# Recognizing a hydrophobic surface with a basic rim on a tail assembly chaperone

A surface that mixes hydrophobic and charged groups poses a double problem: a partner must cover the nonpolar side chains without leaving polar ones buried and unpaired. The tail assembly chaperone from Polyangiaceae, possibly represented here by a single domain, presented such a site, with methionines and aromatic rings bordered by lysines and arginines.

Target sequence: MELDIHRSLTNKHGEIDEAAAEELEDELMERFADSPEAKPIIERTGDVGWAGHVLQYGRSYEGVTVTTMGERELSRVLLDVFPRKVACEPSSASEIVEELRAFWSFLRREFGLQNADECLAVLDEKMAGVLERELANPRNFGMAKSLVMGGMAAGFDMTKEEGIGAFMNAYNANLQTIRVGPAPAPRPLRPLTRSEKNKKKAQRRAQRESRRKSR

Starting minibinder, three helices in 70 residues: SEELIELMMQTFFNLVKKKGLTTPEEIIEAGDELEEQVEEKVEKQLGIDFDLDEYLEDYNERFLKRFKNL

Predicted starting complex, target first:
């Protein structure tokens, strides 16, 4: 059955149609899992799935699909999004890069994907080393990843509601004194309008990207 | 400060409980939204213009170090 990876994934407003994109991503991962490129990986690890996360995050954080993702977007997903969002051992970095190389090789062989060479050029041992370092750096974590990783490091079963709750309760019980920070200098505080909130969010996103690039 | 970092953390924990998030996958998926809500709630509670991103790296280091002593 032919799969058209170039079919339009945008709705009538020009935005990515999430359901259509997810359907294509699922079909691609099913075909990849049956491919000769994935076979050695599945024999060693039992499955594939890192490529699916990269497609999802490329869509969610970079606004790209499998046919529009290039070197820049793939690098940002791996170095900015994975460290923030993916709860895995840093030593998984070489496995991640190996699967992604297999995935873009599969896309090039099966579909003649024009941007595959650009993506493959990123997916080398240097990327695996940088990714491992960024995954290991707790300064890169989102607050959710810190909760999950912190609870596991403290010995709680974070895969269960009871473990998550026990960890949070143990933290609360360990607080000897809780003080709200020093009183701020008085100033008027008014609710931000939606436009002001959006501008503030854009400024924060730009600052996060600048800090990550300067590391 | 330590007090601000602990307020961020306590606010985040309360949001996880309030939203009924019971798996790591649910918590991770909600992460960006939870951070925006922490920022908003801390701004309201302290009456300040609070930029969560200025403190996130310090938050992460202190959060993980603190739990090694539990």
């Amino acid at each position: 059955m032919e799969l058209d990876i170039h079919r339009s994934l945008t709705n009538k407003h020009g935005e990515i149609d999430e359901a259509a994109a997810e359907e294509l991503e699922d079909e691609l991962m099913e075909r990849f899992a049956d491919s000769p490129e994935a076979k050695p990986i599945i024999e060693r690890t039992g499955d594939v799935g890192w490529a699916g996360h990269v497609l999802q995050y490329g869509r969610s954080y970079e606004g790209v699909t499998v046919t529009t993702m290039g070197e820049r977007e793939l690098s940002r997903v791996l170095l900015d999004v994975f460290p923030r969002k993916v709860a895995c051992e840093p030593s998984s970095a070489s496995e991640i890069v190996e699967e992604l190389r297999a995935f873009w090789s599969f896309l090039r062989r099966e579909f003649g994907l024009q941007n595959a060479d650009e993506c493959l050029a990123v997916l080398d041992e240097k990327m695996a080393g940088v990714l491992e370092r960024e995954l290991a750096n707790p300064r890169n974590f989102g607050m959710a990843k810190s909760l999950v990783m912190g609870g596991m490091a403290a010995g709680f079963d974070m895969t269960k509601e009871e473990g998550i709750g026990a960890f949070m309760n143990a933290y609360n019980a360990n607080l000897q004194t809780i003080r709200v920070g020093p009183a701020p200098a008085p100033r008027p505080l008014r609710p931000l309008t939606r436009s002001e909130k959006n501008k503030k969010k854009a400024q924060r996103r730009a600052q996060r990207e600048s800090r990550r690039k300067s590391r | 400060s330590e007090e601000l970092i602990e307020l961020m953390m306590q606010t985040f924990f309360n949001l996880v409980k309030k939203k009924g998030l019971t798996t790591p996958e649910e918590i991770i998926e909600a992460g960006d939204e939870l951070e925006e809500q922490v920022e908003e709630k801390v701004e309201k509670q302290l009456g300040i213009d609070f930029d969560l991103d200025e403190y996130l790296e310090d938050y992460n280091e202190r959060f993980l170090k603190r739990f090694k002593n539990l």

No affinity was measured; all structures and outcomes here are predictions. A script chose the swaps, and each mutant was compared with the template, the best design up to that point. Y61 and all residues numbered above 70 belong to the target, and the others to the binder.

## 1. F13D+V16W+P24L+L52A

The calculation disfavored F13D+V16W+P24L+L52A. F13 had lain against target L147, M168 and Y171, whereas aspartate reached only M168. L24 lost proline's contact with M158, and although W16 added I164 and G165, the binder shifted. A carboxylate on a hydrophobic patch was a plausible cost, but it was not tested alone.

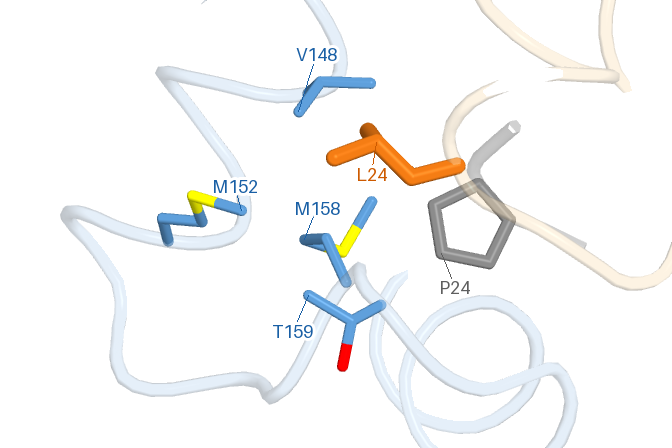
P24L near target V148, M158 and T159, with the old binder laid onto the new pose, the old side chain gray, the new one orange and target residues blue. Only one of the repeated predictions is pictured each time, with dashes for its possible hydrogen bonds; the discussion ignores those that don't recur across predictions.

## 2. E35W+D58T+E61Q

E35W+D58T+E61Q was predicted to be very harmful. E35 had formed a salt bridge with target R84 and a hydrogen bond to the M143 backbone. Tryptophan still touched M143 but supplied neither polar link. Q61 gave up a salt bridge to R139, position 58 stayed unengaged, and the binder moved on the target.

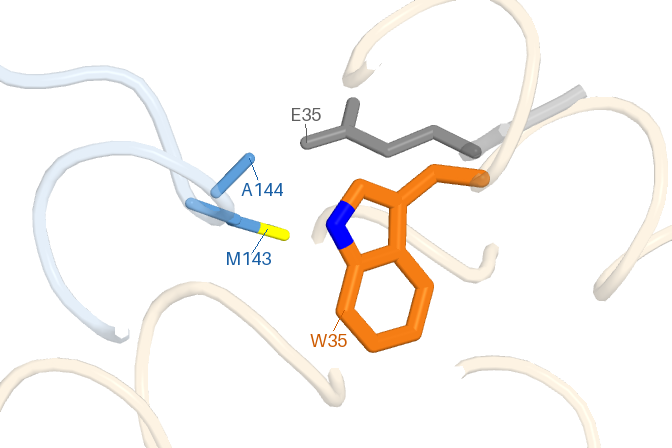
E35W beside target M143 and A144, with the old binder superimposed on the new pose.

## 3. E3Q+E61R

The pair E3Q+E61R was predicted to be harmless, though no improvement, and the template stayed. E3 had only grazed target R179, but R61 forfeited the salt bridge to R139. That bridge therefore seemed dispensable, which pointed to E35W as the likelier problem in mutant 2.

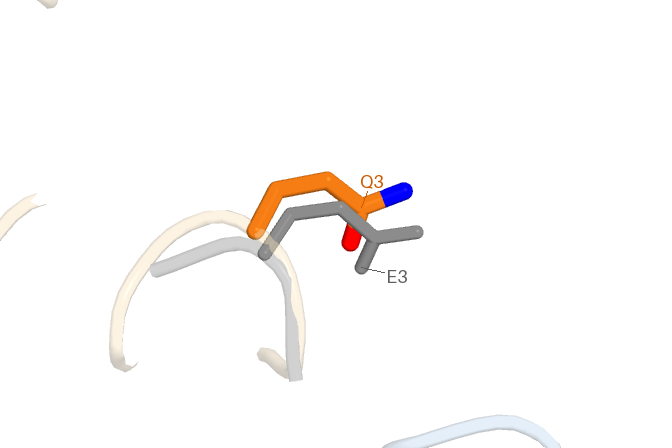
E3Q, with the old binder overlaid on the new pose and no target residue near enough to draw.

## 4. E3S+M9W+K17D+E35W

E3S+M9W+K17D+E35W was strongly disfavored by the calculation. W9 extended onto target M143 and S146, but D17 lost lysine's contacts with M168 and N169, and the binder shifted. W35 again removed the links to R84 and the M143 backbone, strengthening the suspicion that this position needed its carboxylate.

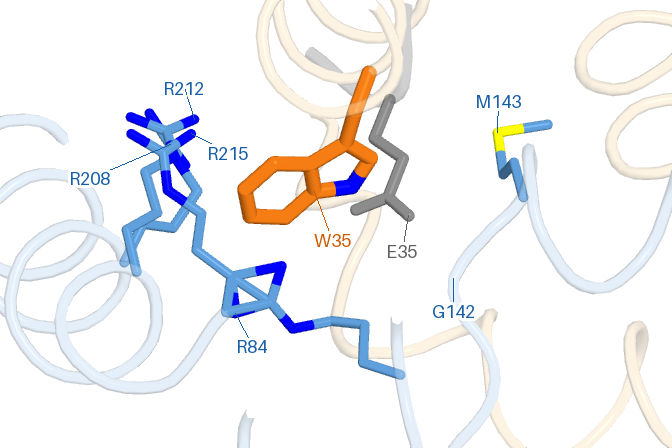
E35W among target R84, G142, M143, R208, R212 and R215.

## 5. I28L+G47D+N69Q+L70I

The calculation favored I28L+G47D+N69Q+L70I, which became the template. L28 kept target A144, K145 and V148 and added A87, while losing a backbone hydrogen bond to K85. I70 exchanged N174 for the rings of F156 and Y171. D47 and Q69 made little contact, so a closer hydrophobic fit from the two isomeric swaps was a reasonable, unproven explanation.

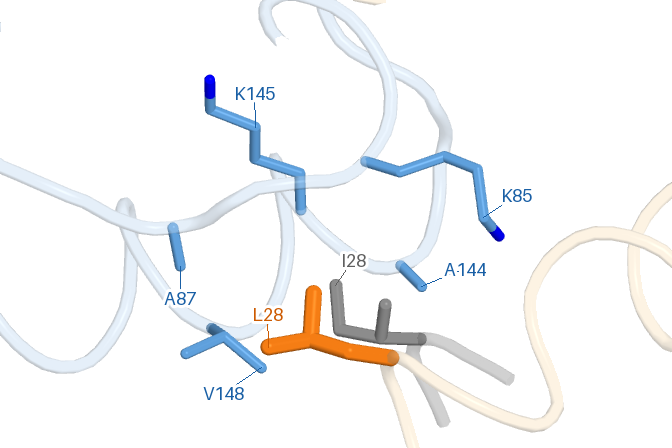
I28L beside target K85, A87, A144, K145 and V148.

## 6. E3L+E6Y+E54D+L56K

E3L+E6Y+E54D+L56K left the prediction essentially unchanged and was not kept. L3 lost a hydrogen bond to the target G181 backbone, Y6 retained L175, and positions 54 and 56 remained marginal. As the binder shifted, R84 paired with D32 in place of E35, so one acid may have covered for another.

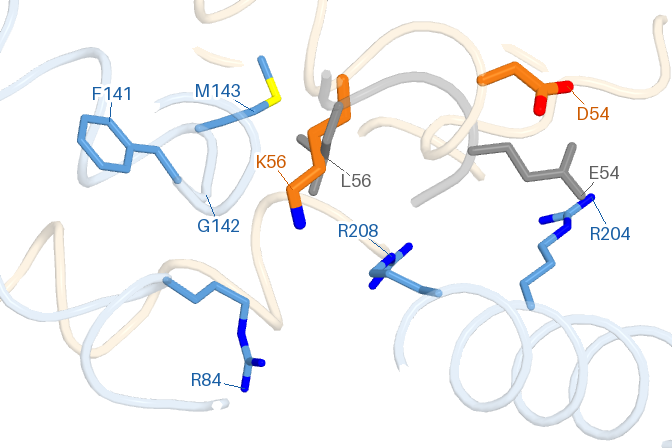
L56K and E54D with target R84, F141, G142, M143, R204 and R208.

## 7. L28Q+G31S+L56Y+Q69L

L28Q+G31S+L56Y+Q69L was predicted to be harmful. Glutamine only skimmed the patch that L28 had covered, and the repositioned binder lost the salt bridges from E35 and D53 to target R84. These losses may have outweighed a new hydrogen bond from S31 to K85 and the contacts of Y56 with R84 and L69 with A153.

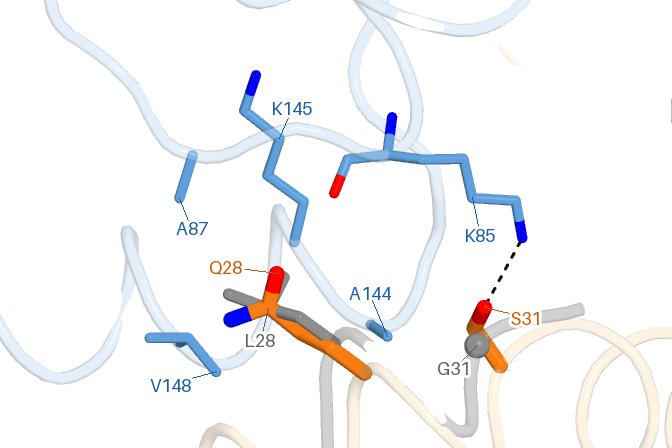
L28Q and G31S near target K85, A87, A144, K145 and V148.

## 8. E2K+L28F+E35I+E39K

The calculation heavily disfavored E2K+L28F+E35I+E39K. F28 preserved leucine's partners, and neither lysine engaged the target. I35, like tryptophan before it, could bond with neither R84 nor the M143 backbone. The binder shifted and lost salt bridges from D49 and D53 too. Besides the loss of E35, added positive charge probably suited this basic site poorly.

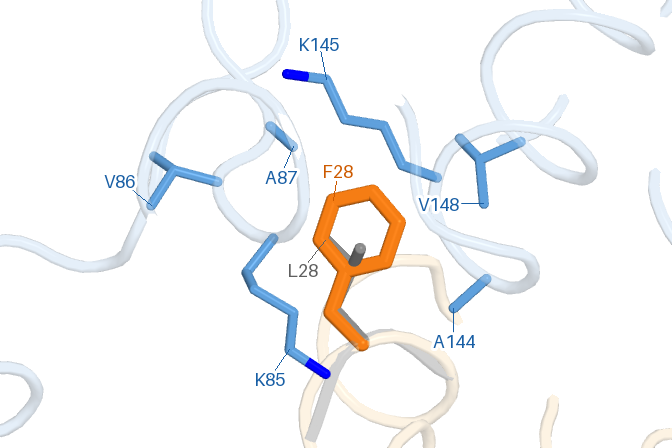
L28F near target A87, A144, K145 and V148, with the old binder laid onto the new pose.

## 9. N60T+R66K+I70F

N60T+R66K+I70F came out as harmless in the prediction, without displacing the template. Threonine preserved asparagine's hydrogen bonds to target S146 and the F141 backbone, though not to P138, and K66 still lay against Y171 and L175. F70 made no lasting contact, which suggested that the binder's last residue mattered less than its packing implied.

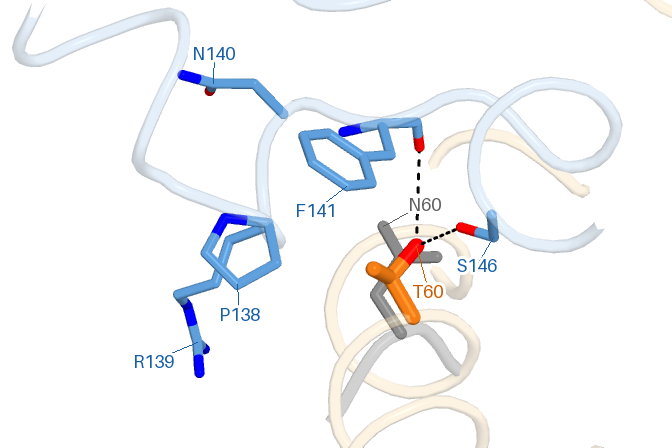
N60T beside target P138, R139, N140, F141 and S146.

## 10. E43A+D47N

The calculation was indifferent to E43A+D47N, and the template stood. Neither position held the target consistently before or after the swaps, so these two acids appeared expendable in this setting.

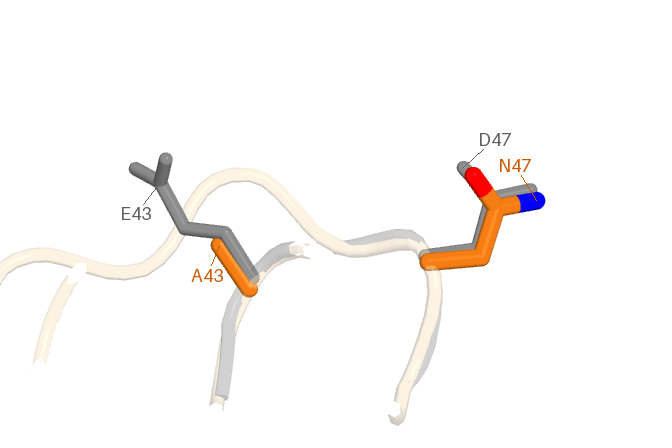
D47N and E43A, with the old binder overlaid on the new pose and no target residue close enough to show.

## 11. F13R+T22V+Y59K+Q69A

F13R+T22V+Y59K+Q69A was predicted to be severely harmful. R13 lost target L147 and Y171, K59 let go of M143, and the binder moved, parting E35 from R84. V22 still touched E161. Charges of both signs at position 13 had now accompanied a setback, consistent with a need for a hydrophobic side chain there.

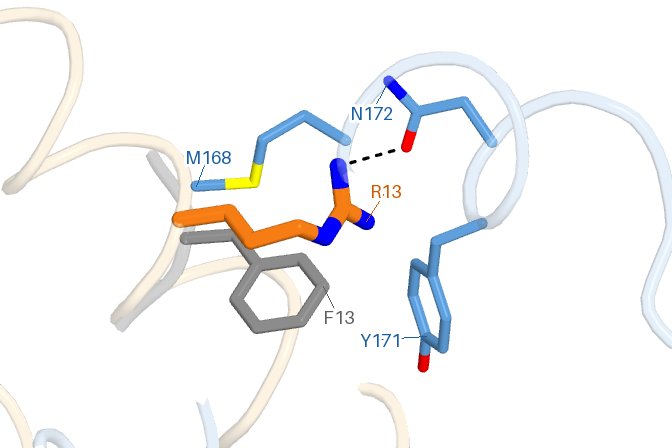
F13R near target M168, Y171 and N172, with the old binder superimposed on the new pose.

## 12. G31Q+F67V

G31Q+F67V was predicted to be helpful, and both swaps entered the template. Glycine had scarcely reached target A144, whereas glutamine hydrogen-bonded to the backbone of R84, M143, A144 and K145. An amide can both donate and accept, which suits exposed peptide groups. V67 kept G150, F167 and Y171 and traded A153 for A154. The contacts pointed toward Q31, although neither swap was tested separately.

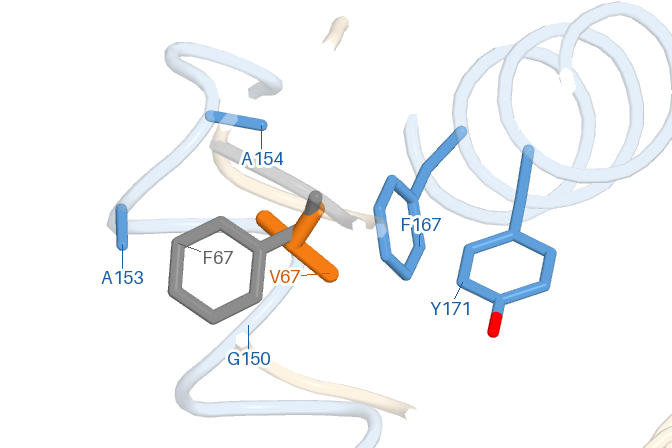
F67V against target G150, A153, A154, F167 and Y171.

## 13. L52Q+D53S

L52Q+D53S was neutral in the calculation and was not carried forward. Q52 settled against target M143, while S53 surrendered salt bridges to R84 and R208. Either the changes offset each other or those ion pairs contributed little.

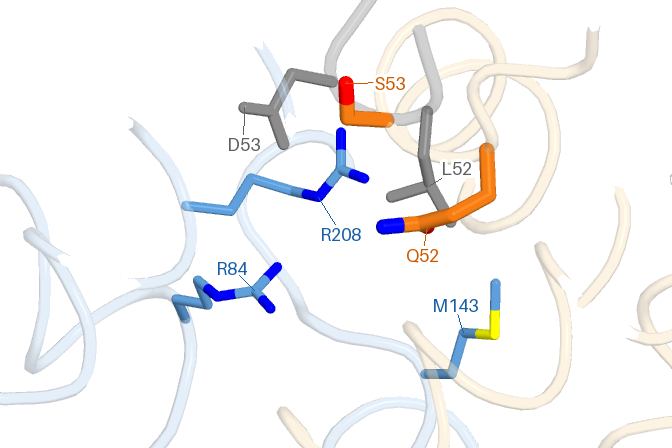
D53S and L52Q with target R84, M143 and R208.

## 14. L56Q+E57P+L64W

L56Q+E57P+L64W was predicted to be harmless but no better, leaving the template in place. L64 had touched only target P138; tryptophan also covered F141, M149, G150 and A153 and hydrogen-bonded to S146. Q56 exchanged packing against M143 for hydrogen bonds to the N140 and F141 backbone, and P57 stayed beside R139. The contacts did not explain why so much added surface brought no gain.

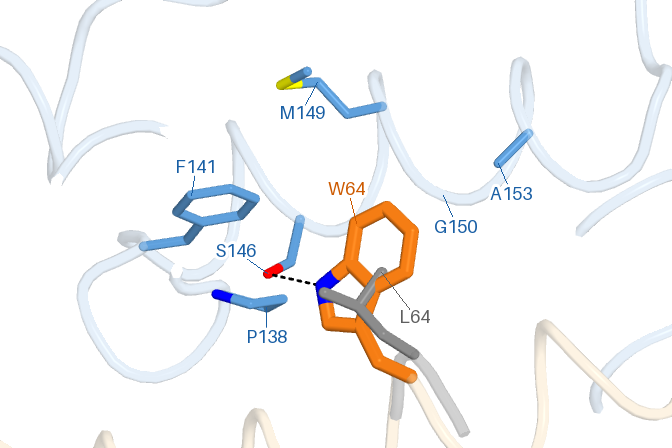
L64W among target P138, F141, S146, M149, G150 and A153.

## 15. I27W+E54M+L56T

I27W+E54M+L56T was disfavored by the calculation. W27 kept target L147 and I164 but traded A144 for M168, and neighboring L28 lost V148. T56 largely withdrew from M143, while position 54 remained unengaged. An oversized ring at 27, thinner packing at 56, or both could have been responsible.

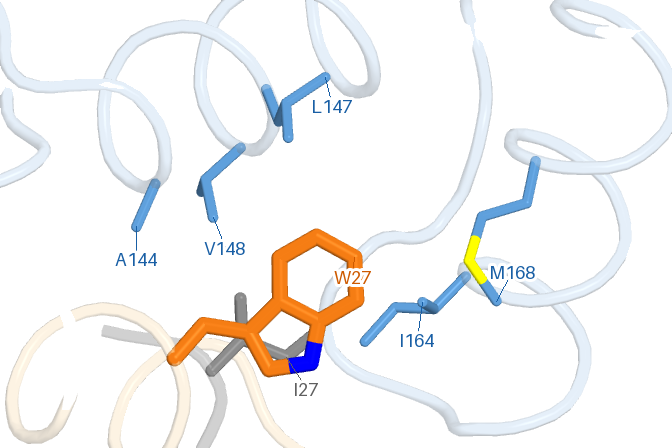
I27W beside target A144, L147, V148, I164 and M168.

## 16. D32P+E61Q

The prediction marked D32P+E61Q as harmful. Proline removed D32's hydrogen bond to target Y61 and its salt bridge to K85, and may also have strained the second helix. Binder Q61 lost the bridge to R139, but mutant 3 had tolerated that loss, making D32P the likelier cause.

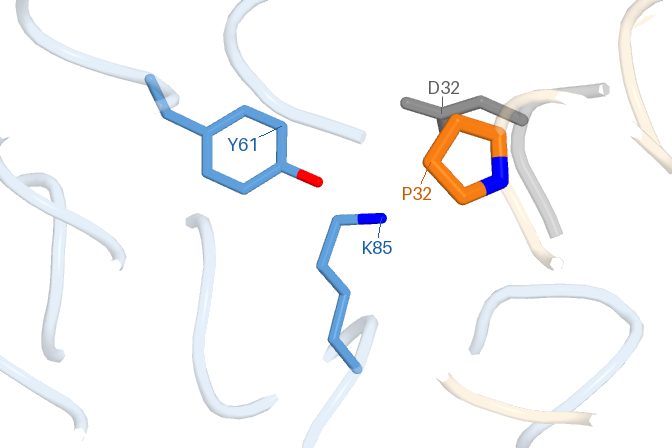
D32P next to target Y61 and K85.

## 17. E57P+L64W+R66G

E57P+L64W+R66G was favored by the calculation and became the template. W64 again spread from target P138 to A153 and hydrogen-bonded to S146, while P57 kept R139. G66 gave up most of arginine's contact with Y171, L175 and I178. Mutant 14 had shared P57 and W64, so the difference lay in retaining L56, introducing G66, or both. Leucine's packing against M143 may have let the tryptophan pay off; the contacts offered no clear reason for a benefit from glycine.

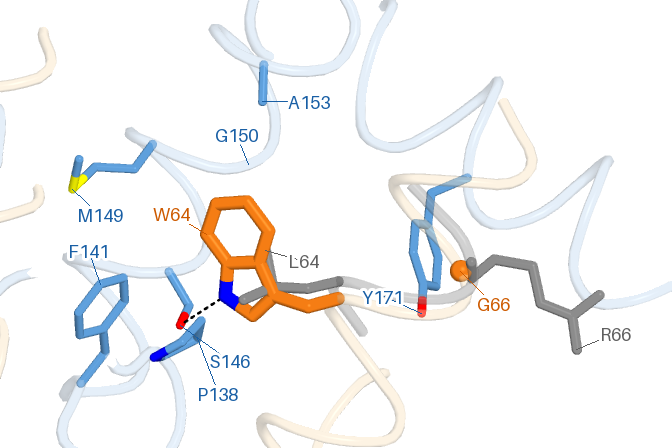
L64W and R66G with target P138, F141, S146, M149, A153 and Y171.

## The resulting design and the site's preferences

Mutant 17 was the best design overall, and the calculation favored it strongly over the start. It carried I28L+G31Q+G47D+E57P+L64W+R66G+F67V+N69Q+L70I, and its interface was modelled with confidence.

Final sequence: SEELIELMMQTFFNLVKKKGLTTPEEILEAQDELEEQVEEKVEKQLDIDFDLDEYLPDYNERFWKGVKQI

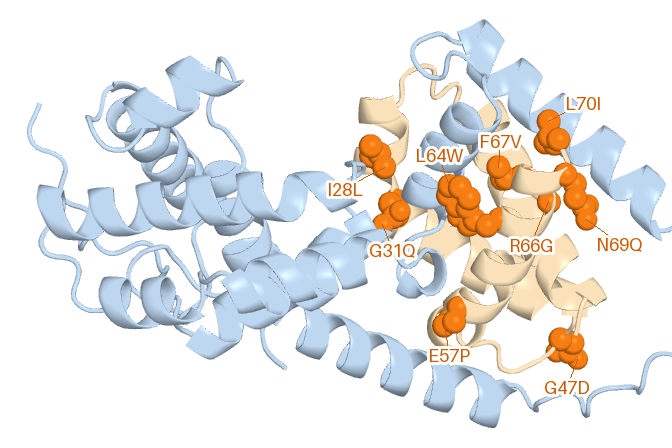
The whole final complex, with the target pale blue, the binder pale orange and side chains that differ from the start as orange spheres.

The predictions favored a binder that covered the target's hydrophobic center with nonpolar side chains of suitable size: F13 against L147, M168 and Y171, and aliphatic I27 and L28 around A144 and V148. F12, Y59 and F63 completed that cover in the model. Valine sufficed at 67, and the best design paired a large indole at 64 with a retained leucine at 56.

Beside this center, the favored designs offered well-placed polar groups: glutamine at 31 for the target backbone, aspartate at 32 for Y61 and K85, glutamate at 35 for R84 and the M143 backbone, and a small hydrogen-bonding residue at 60 for F141 and S146. Outlying acids at binder positions 43, 47, 53 and 61 appeared more negotiable.

Because swaps always came in groups, these assignments remained inferences. Within that limit, the predictions argued against charge at 13 or 59, a polar residue at 28, tryptophan at 27, proline at 32 and, most consistently, a hydrophobic replacement for E35.